Minibinder mutants against mouse CEACAM5

The target is the Ig-like V-type domain of the mouse cell adhesion molecule CEACAM5.

Target sequence: PLQVKIESLPQNVAVGKTVLLLVHNLPEDFQAFFWYKSAYRRDTYKIAEYKRAMDATILGSAYSSREFIYNNGSMLIIDVTEDDAGYFLLEILREDLKIEKAYIQLHVN

Starting binder: VSEEMKLLHALTFQAFDAGDKKAFRKLGKEHLKVVQKELKNYKGQKRKNVKEIIKIAKRILKTDKGIKKGLLRVLFLMTKK

Folding the sequences together gives this model.
């Protein structure tokens, strides 16, 4: 099976514009996934979590009201700010309790 | 609303922000087709919301004004609980 990947559309996004973090190859046996913003000194802050069994999105402390989470793992960020630049982490919990991770660096102009 | 509808809208919005008018029209038309097809699946307030989405989606394909406001309105109607 192909490894999970994140594609940033666009790769370089201007302040005030919209970026889609498009997820490819989400494992078919996922039970939950988590989006985090990576902060200075390797701290991560939860933006949101999606639980498949409940078809429910649970908002984290880093949620800013500008993020929209899709069931295939993808995340849309509208009205991008300079503070959005940096690393985002997607963690995927599979049914067998294994965890897959993917990182993407968002570049903001 | 369906994940297909939501993702097509997200791609349409990104195309608008990128200034890609050709992609915006293509993706916007695909989004509208999906919304119209799915209308029969909804009752009550959700059906009213989907009818409003159709109205807005048609309008933003015909005009050069207020497109971002329309895209945001559709986004919130699709994700509203």
């Amino acid at each position: 099976p192909l490894q999970v990947k994140i594609e940033s559309l666009p790769q370089n996004v201007a302040v005030g514009k919209t970026v889609l973090l498009l997820v490819h190859n989400l494992p078919e046996d996922f039970q939950a996934f988590f989006w985090y913003k990576s902060a200075y000194r390797r701290d991560t802050y939860k933006i949101a979590e999606y639980k498949r069994a409940m078809d429910a999105t649970i908002l984290g402390s880093a949620y800013s009201s500008r993020e929209f989470i899709y069931n295939n793992g993808s995340m849309l960020i509208i009205d991008v700010t300079e503070d959005d630049a940096g690393y985002f982490l997607l963690e995927i919990l599979r049914e067998d309790l294994k965890i897959e991770k993917a990182y993407i660096q968002l570049h903001v102009n | 609303v369906s994940e297909e509808m939501k993702l097509l809208h997200a791609l349409t919005f990104q195309a608008f922000d990128a200034g890609d008018k050709k992609a915006f029209r293509k993706l916007g038309k695909e989004h509208l087709k999906v919304v119209q097809k799915e209308l029969k699946n909804y009752k009550g307030q959700k059906r009213k919301n989907v009818k409003e989405i159709i109205k807005i989606a048609k309008r933003i394909l015909k005009t050069d004004k207020g497109i971002k406001k329309g895209l945001l309105r559709v986004l919130f109607l699709m994700t509203k609980k």

All structures and changes in binding described here are computed predictions, not measurements.

The first mutant is E3H. In helix 1 of the binder, Glu3 rests against target Asn71 and hydrogen-bonds to its backbone. The result is a looser predicted binder, so the starting sequence remains the working design. The mutant cannot be placed reliably on the target, which leaves no contacts to explain the drop.

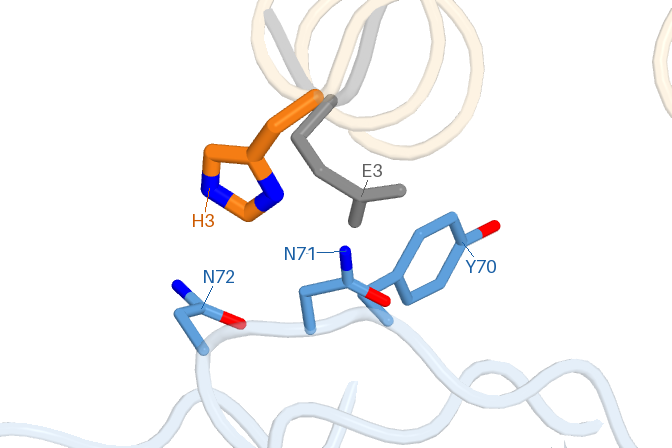
E3H overlaid on the earlier pose near target Tyr70, Asn71 and Asn72, with the old side chain gray, the new one orange and target residues blue. Only one of the repeated predictions is pictured each time, with dashes for its possible hydrogen bonds; only those that persist from model to model count as bonds in the text.

K6I changes a helix 1 lysine that lies against target Tyr70. It is expected to raise affinity greatly and joins the working design. Ile6 keeps Tyr70 and adds target Leu20. The pose also shifts, bringing binder Val1, Glu3 and Gln14 against target Tyr70, Leu22 and Thr18, respectively. This largely hydrophobic patch probably suits a nonpolar side chain better than a charged one.

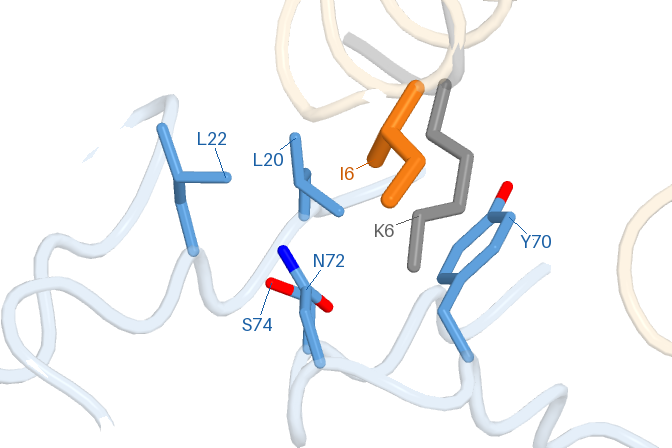
K6I near target Leu20 and Tyr70, with the old binder overlaid on the new pose.

I6Y puts an aromatic ring where Ile6 meets target Leu20 and Tyr70. Here the call is that predicted binding is sharply down, and Ile6 stays. Tyr6 touches target Tyr70, Asn72 and Ser74 and hydrogen-bonds to Asn72, but leaves Leu20, while binder Val1 loses Tyr70. The ring may fit poorly in this particular version of the interface.

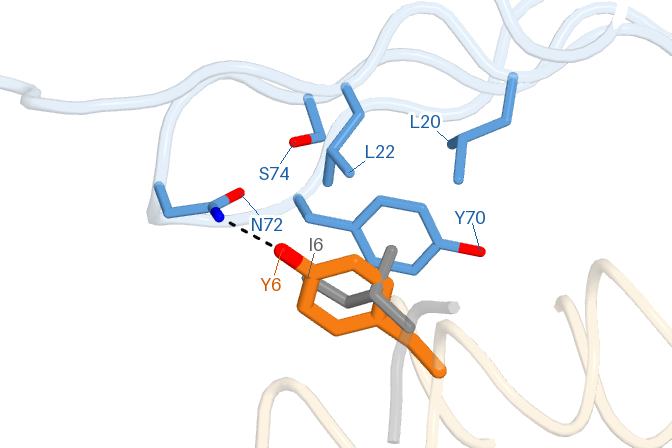
I6Y beside target Leu20, Tyr70, Asn72 and Ser74.

F76V shrinks a helix 4 phenylalanine that has no consistent target contact in the working design. This mutant is modelled to bind about as strongly and is not kept. Val76 only grazes target Phe68, so the position seems to contribute little.

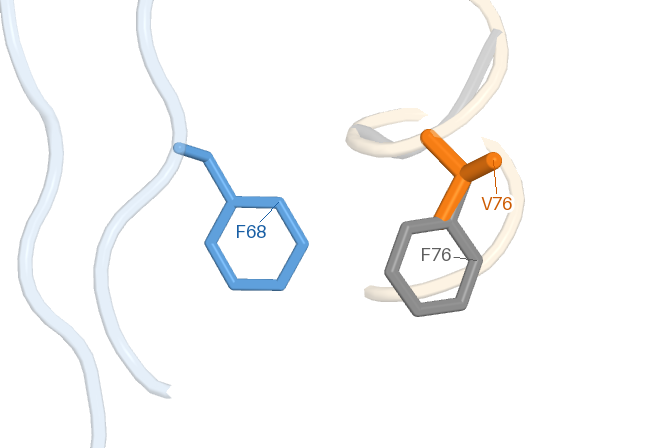
F76V beside target Phe68.

E3N replaces Glu3, which now sits against target Leu22. For binding, it is predicted to be detrimental, and Glu3 stays. Asn3 keeps Leu22 and hydrogen-bonds to target Asn72, but binder Asp17 stops packing against target Lys17, and binder Lys46 loses its salt bridge to target Asp55. Since histidine also fares worse, glutamate's charge or reach may matter.

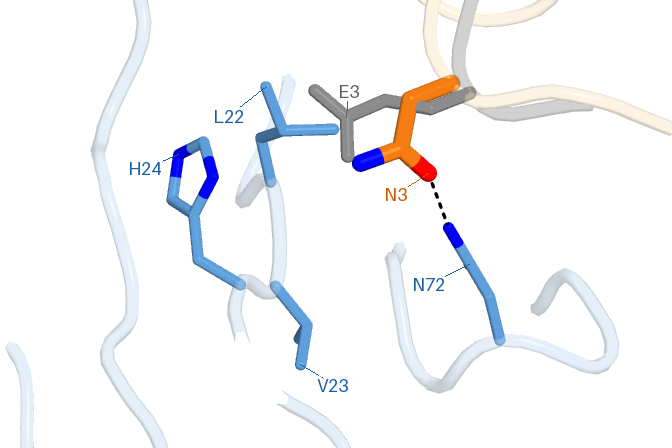
E3N near target Leu22, His24 and Asn72.

L75A+K81L changes two sites. Leu75, in helix 4, contacts target Phe68 and Leu76, while the terminal Lys81 touches target Tyr50 and Asp55 and hydrogen-bonds to Asn71. Next to the working design, this mutant is predicted to bind better, and both mutations are carried forward. Ala75 keeps Phe68, and Leu81 only brushes Asn71. Binder Leu72 gains target Phe68 and Ile78, and the Val1 backbone bonds to Asn71, though binder Thr79 loses target Ile69. A smaller residue at 75 may let helix 4 settle differently, but neither mutation is tested alone.

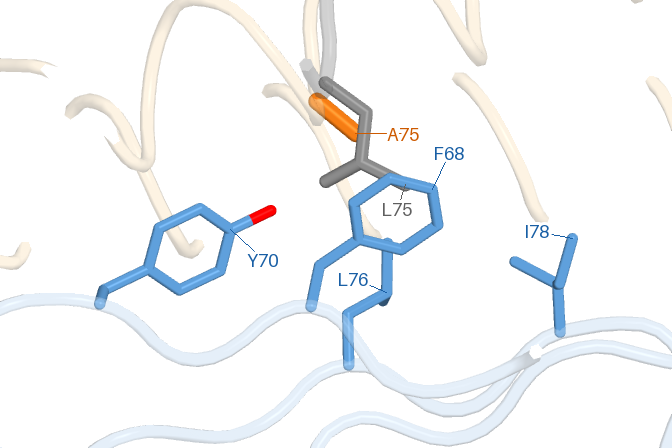
L75A near target Phe68, Tyr70, Leu76 and Ile78.

In V1Y+F13Q, the outgoing Val1 touches target Tyr70 and bonds through its backbone to Asn71, while Phe13, in helix 1, covers target Thr18 and Ile78. The pair gives a looser predicted binder and is dropped. Tyr1 contacts Tyr70 and Asn71, bonding to the latter's backbone. Gln13 keeps only Thr18, and the salt bridge from binder Lys68 to target Asp79 disappears. Either mutation could be responsible.

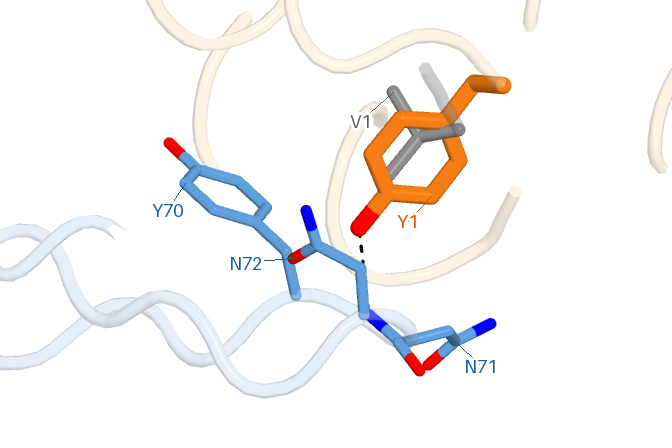
V1Y beside target Tyr70, Asn71 and Asn72.

F13L on its own removes the ring lying on target Thr18 and Ile78. It is expected to leave affinity about intact, and Phe13 stays. Leu13 reaches only Thr18, the Lys68 salt bridge goes again, and binder Asp17 loses some of its hold on target Lys17 and Thr18. Losing Ile78 and that bridge therefore seems insufficient to explain the previous result.

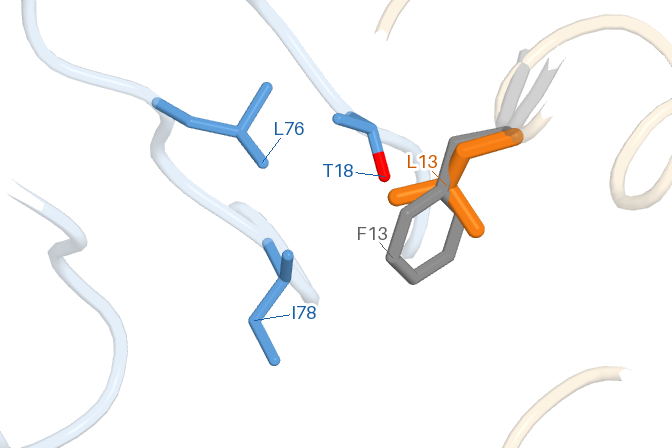
F13L near target Thr18, Leu76 and Ile78.

F76K puts a charge where Phe76 skims target Phe68. The call for predicted binding is flat, so the working design stands. Lys76 makes equally little contact, which fits a position at the edge of the interface.

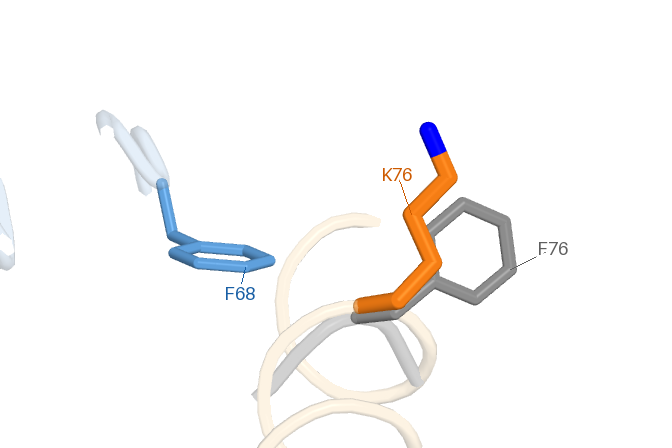
F76K beside target Phe68.

L7V shortens a helix 1 leucine in marginal contact with target Leu9 and Leu20. This binder is computed to bind about as strongly as the working design and is set aside. Val7 rests on target Leu22, apparently trading one minor contribution for another.

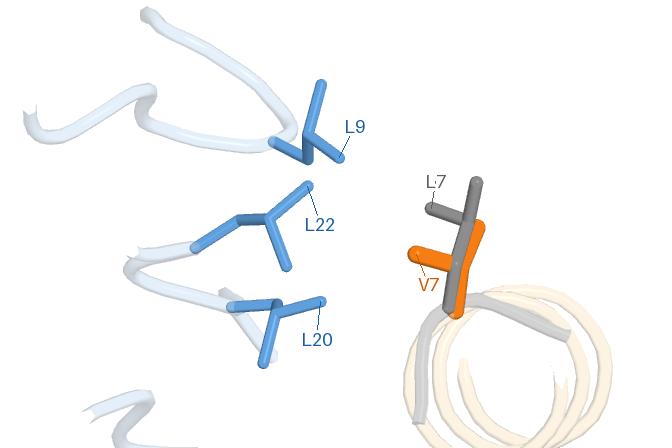
L7V near target Leu9, Leu20 and Leu22.

V1M+I6P replaces Val1, which contacts target Tyr70 and Asn71, and Ile6, which now touches target Leu20, Tyr70 and Ser74. For binding, the pair is predicted to be neutral, and it is not kept. Pro6 retains only Tyr70, while Met1 keeps valine's contacts and adds target Asn72. The backbone of binder Ser2 bonds to Asn72, Glu3 moves from target Leu22 to His24, and binder Asp17 loses two hydrogen bonds. Gains near the N-terminus may offset the losses, and proline is often less disruptive near the start of a helix.

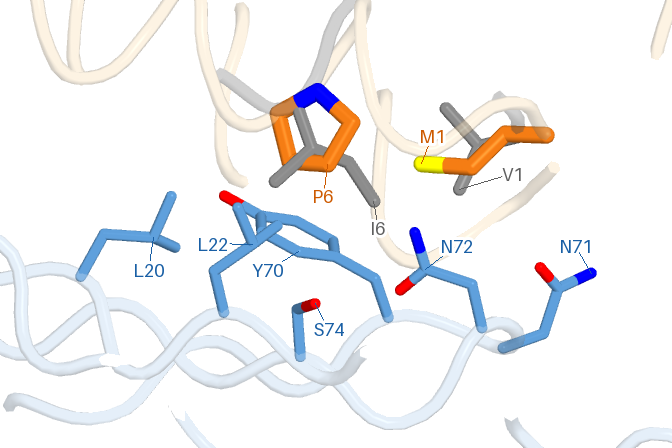
V1M+I6P near target Leu20, Tyr70, Asn71 and Asn72.

I6R brings a positive charge to where Ile6 meets target Leu20, Tyr70 and Ser74. Next to the working design, it is predicted to bind far worse and is dropped. Arg6 touches target Tyr70 and Asn72, with a hydrogen bond to the latter. Binder Val1 loses both its contacts, although Thr79 regains target Ile69. Taken with lysine, this suggests that a long cationic side chain is a poor match for the patch.

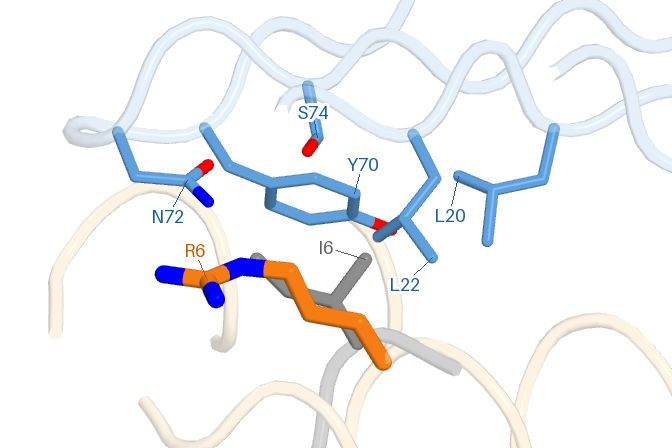
I6R beside target Leu20, Tyr70, Asn72 and Ser74.

M78I swaps a helix 4 methionine that leans on target Tyr70. The resulting binder is predicted to be about as tight, and Met78 stays. The new isoleucine also reaches Tyr70, though binder Val1 loses it. Either hydrophobic side chain seems adequate.

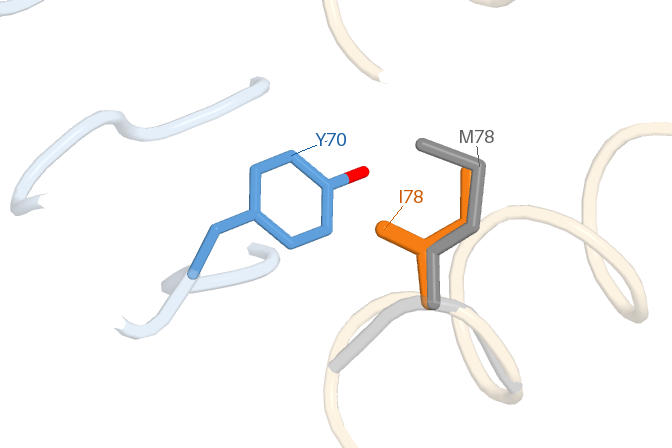
M78I beside target Tyr70.

I6Y is now tried with L75A+K81L in place, replacing the isoleucine on target Leu20, Tyr70 and Ser74. This time it is expected to leave affinity roughly intact, and Ile6 is retained. Tyr6 touches target Tyr70 and Asn72, and binder Val1 loses both its contacts. Similar losses accompany the earlier large drop, so the contacts do not explain the difference. Tyrosine's cost may depend on the rest of the binder.

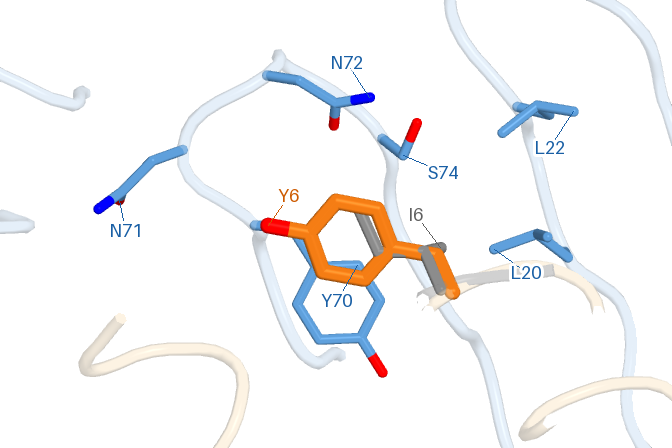
I6Y near target Leu20, Tyr70, Asn71 and Asn72.

D17W+T79Y alters both contact helices. Asp17, in helix 1, packs against target Lys17 and hydrogen-bonds with both it and Thr18, while Thr79, in helix 4, touches target Phe68 and Tyr70. The call is that predicted binding is steeply down, and neither mutation is kept. Trp17 still touches Lys17 but makes none of those bonds, and Tyr79 adds target Ile69. Binder Gln14 gains target Pro10 but loses its bond to Thr18, binder Phe13 leaves target Ile78, and target Phe68 trades binder Leu72 for Phe76. The lost hydrogen bonds are a plausible cause, but added bulk at 79 could also contribute.

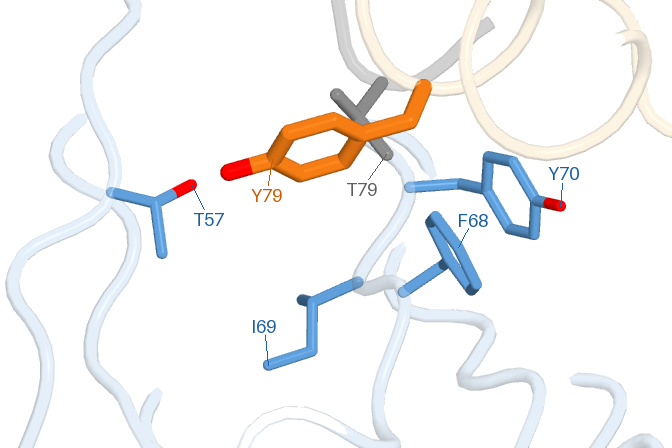
T79Y near target Phe68, Ile69 and Tyr70.

L72I changes the branching of a helix 4 residue that contacts target Phe68 and Ile78. This mutant is modelled to bind about as strongly, and Leu72 stays. Ile72 keeps only target Ile78, so its contact with Phe68 appears dispensable.

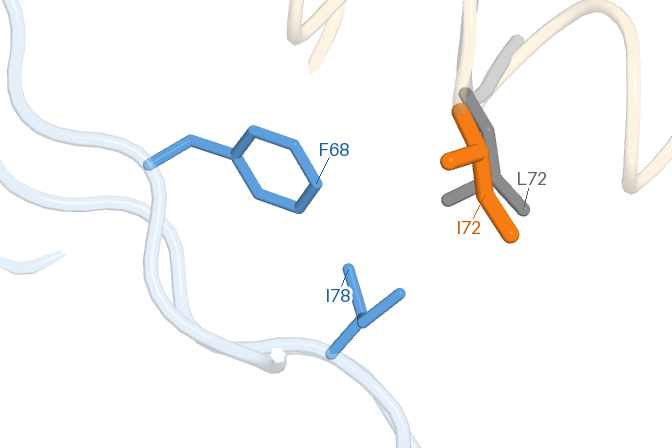
L72I beside target Phe68 and Ile78.

The best design overall is K6I+L75A+K81L. It is predicted to bind far better than the start, with a confidently modelled interface.

Final binder: VSEEMILLHALTFQAFDAGDKKAFRKLGKEHLKVVQKELKNYKGQKRKNVKEIIKIAKRILKTDKGIKKGLLRVAFLMTKL

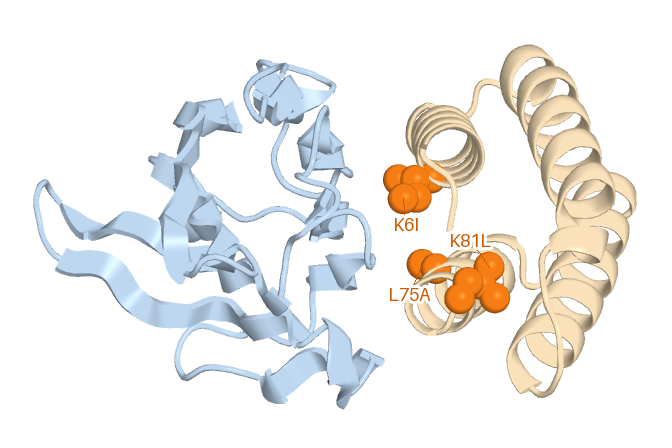
The final complex, with the target pale blue, the binder pale orange and the side chains of K6I+L75A+K81L as orange spheres.

The predictions favor a binder that covers the target's hydrophobic strand residues using helices 1 and 4. The clearest preference is for isoleucine at binder position 6, against target Leu20 and Tyr70, with binder Ala10 and Phe13 extending the cover over Leu20, Thr18 and Ile78. On helix 4, Leu72, Ala75, Met78 and Thr79 offer mostly nonpolar surfaces to target Phe68, Tyr70 and Ile78, with Ala75 favored as a pair with Leu81.

Around that core, the predictions favor keeping binder Glu3, which ends up hydrogen-bonded to target His24, and probably Asp17, bonded to target Lys17 and Thr18. Binder Lys46 and Lys68 form salt bridges with target Asp55 and Asp79, though the latter bridge seems expendable. Binder positions 7, 72, 76 and 78 tolerate the substitutions tried, and 13 accepts leucine. The predictions argue against lysine or arginine at 6, histidine or asparagine at 3, and the pairs V1Y+F13Q and D17W+T79Y, while tyrosine at 6 is neutral at best.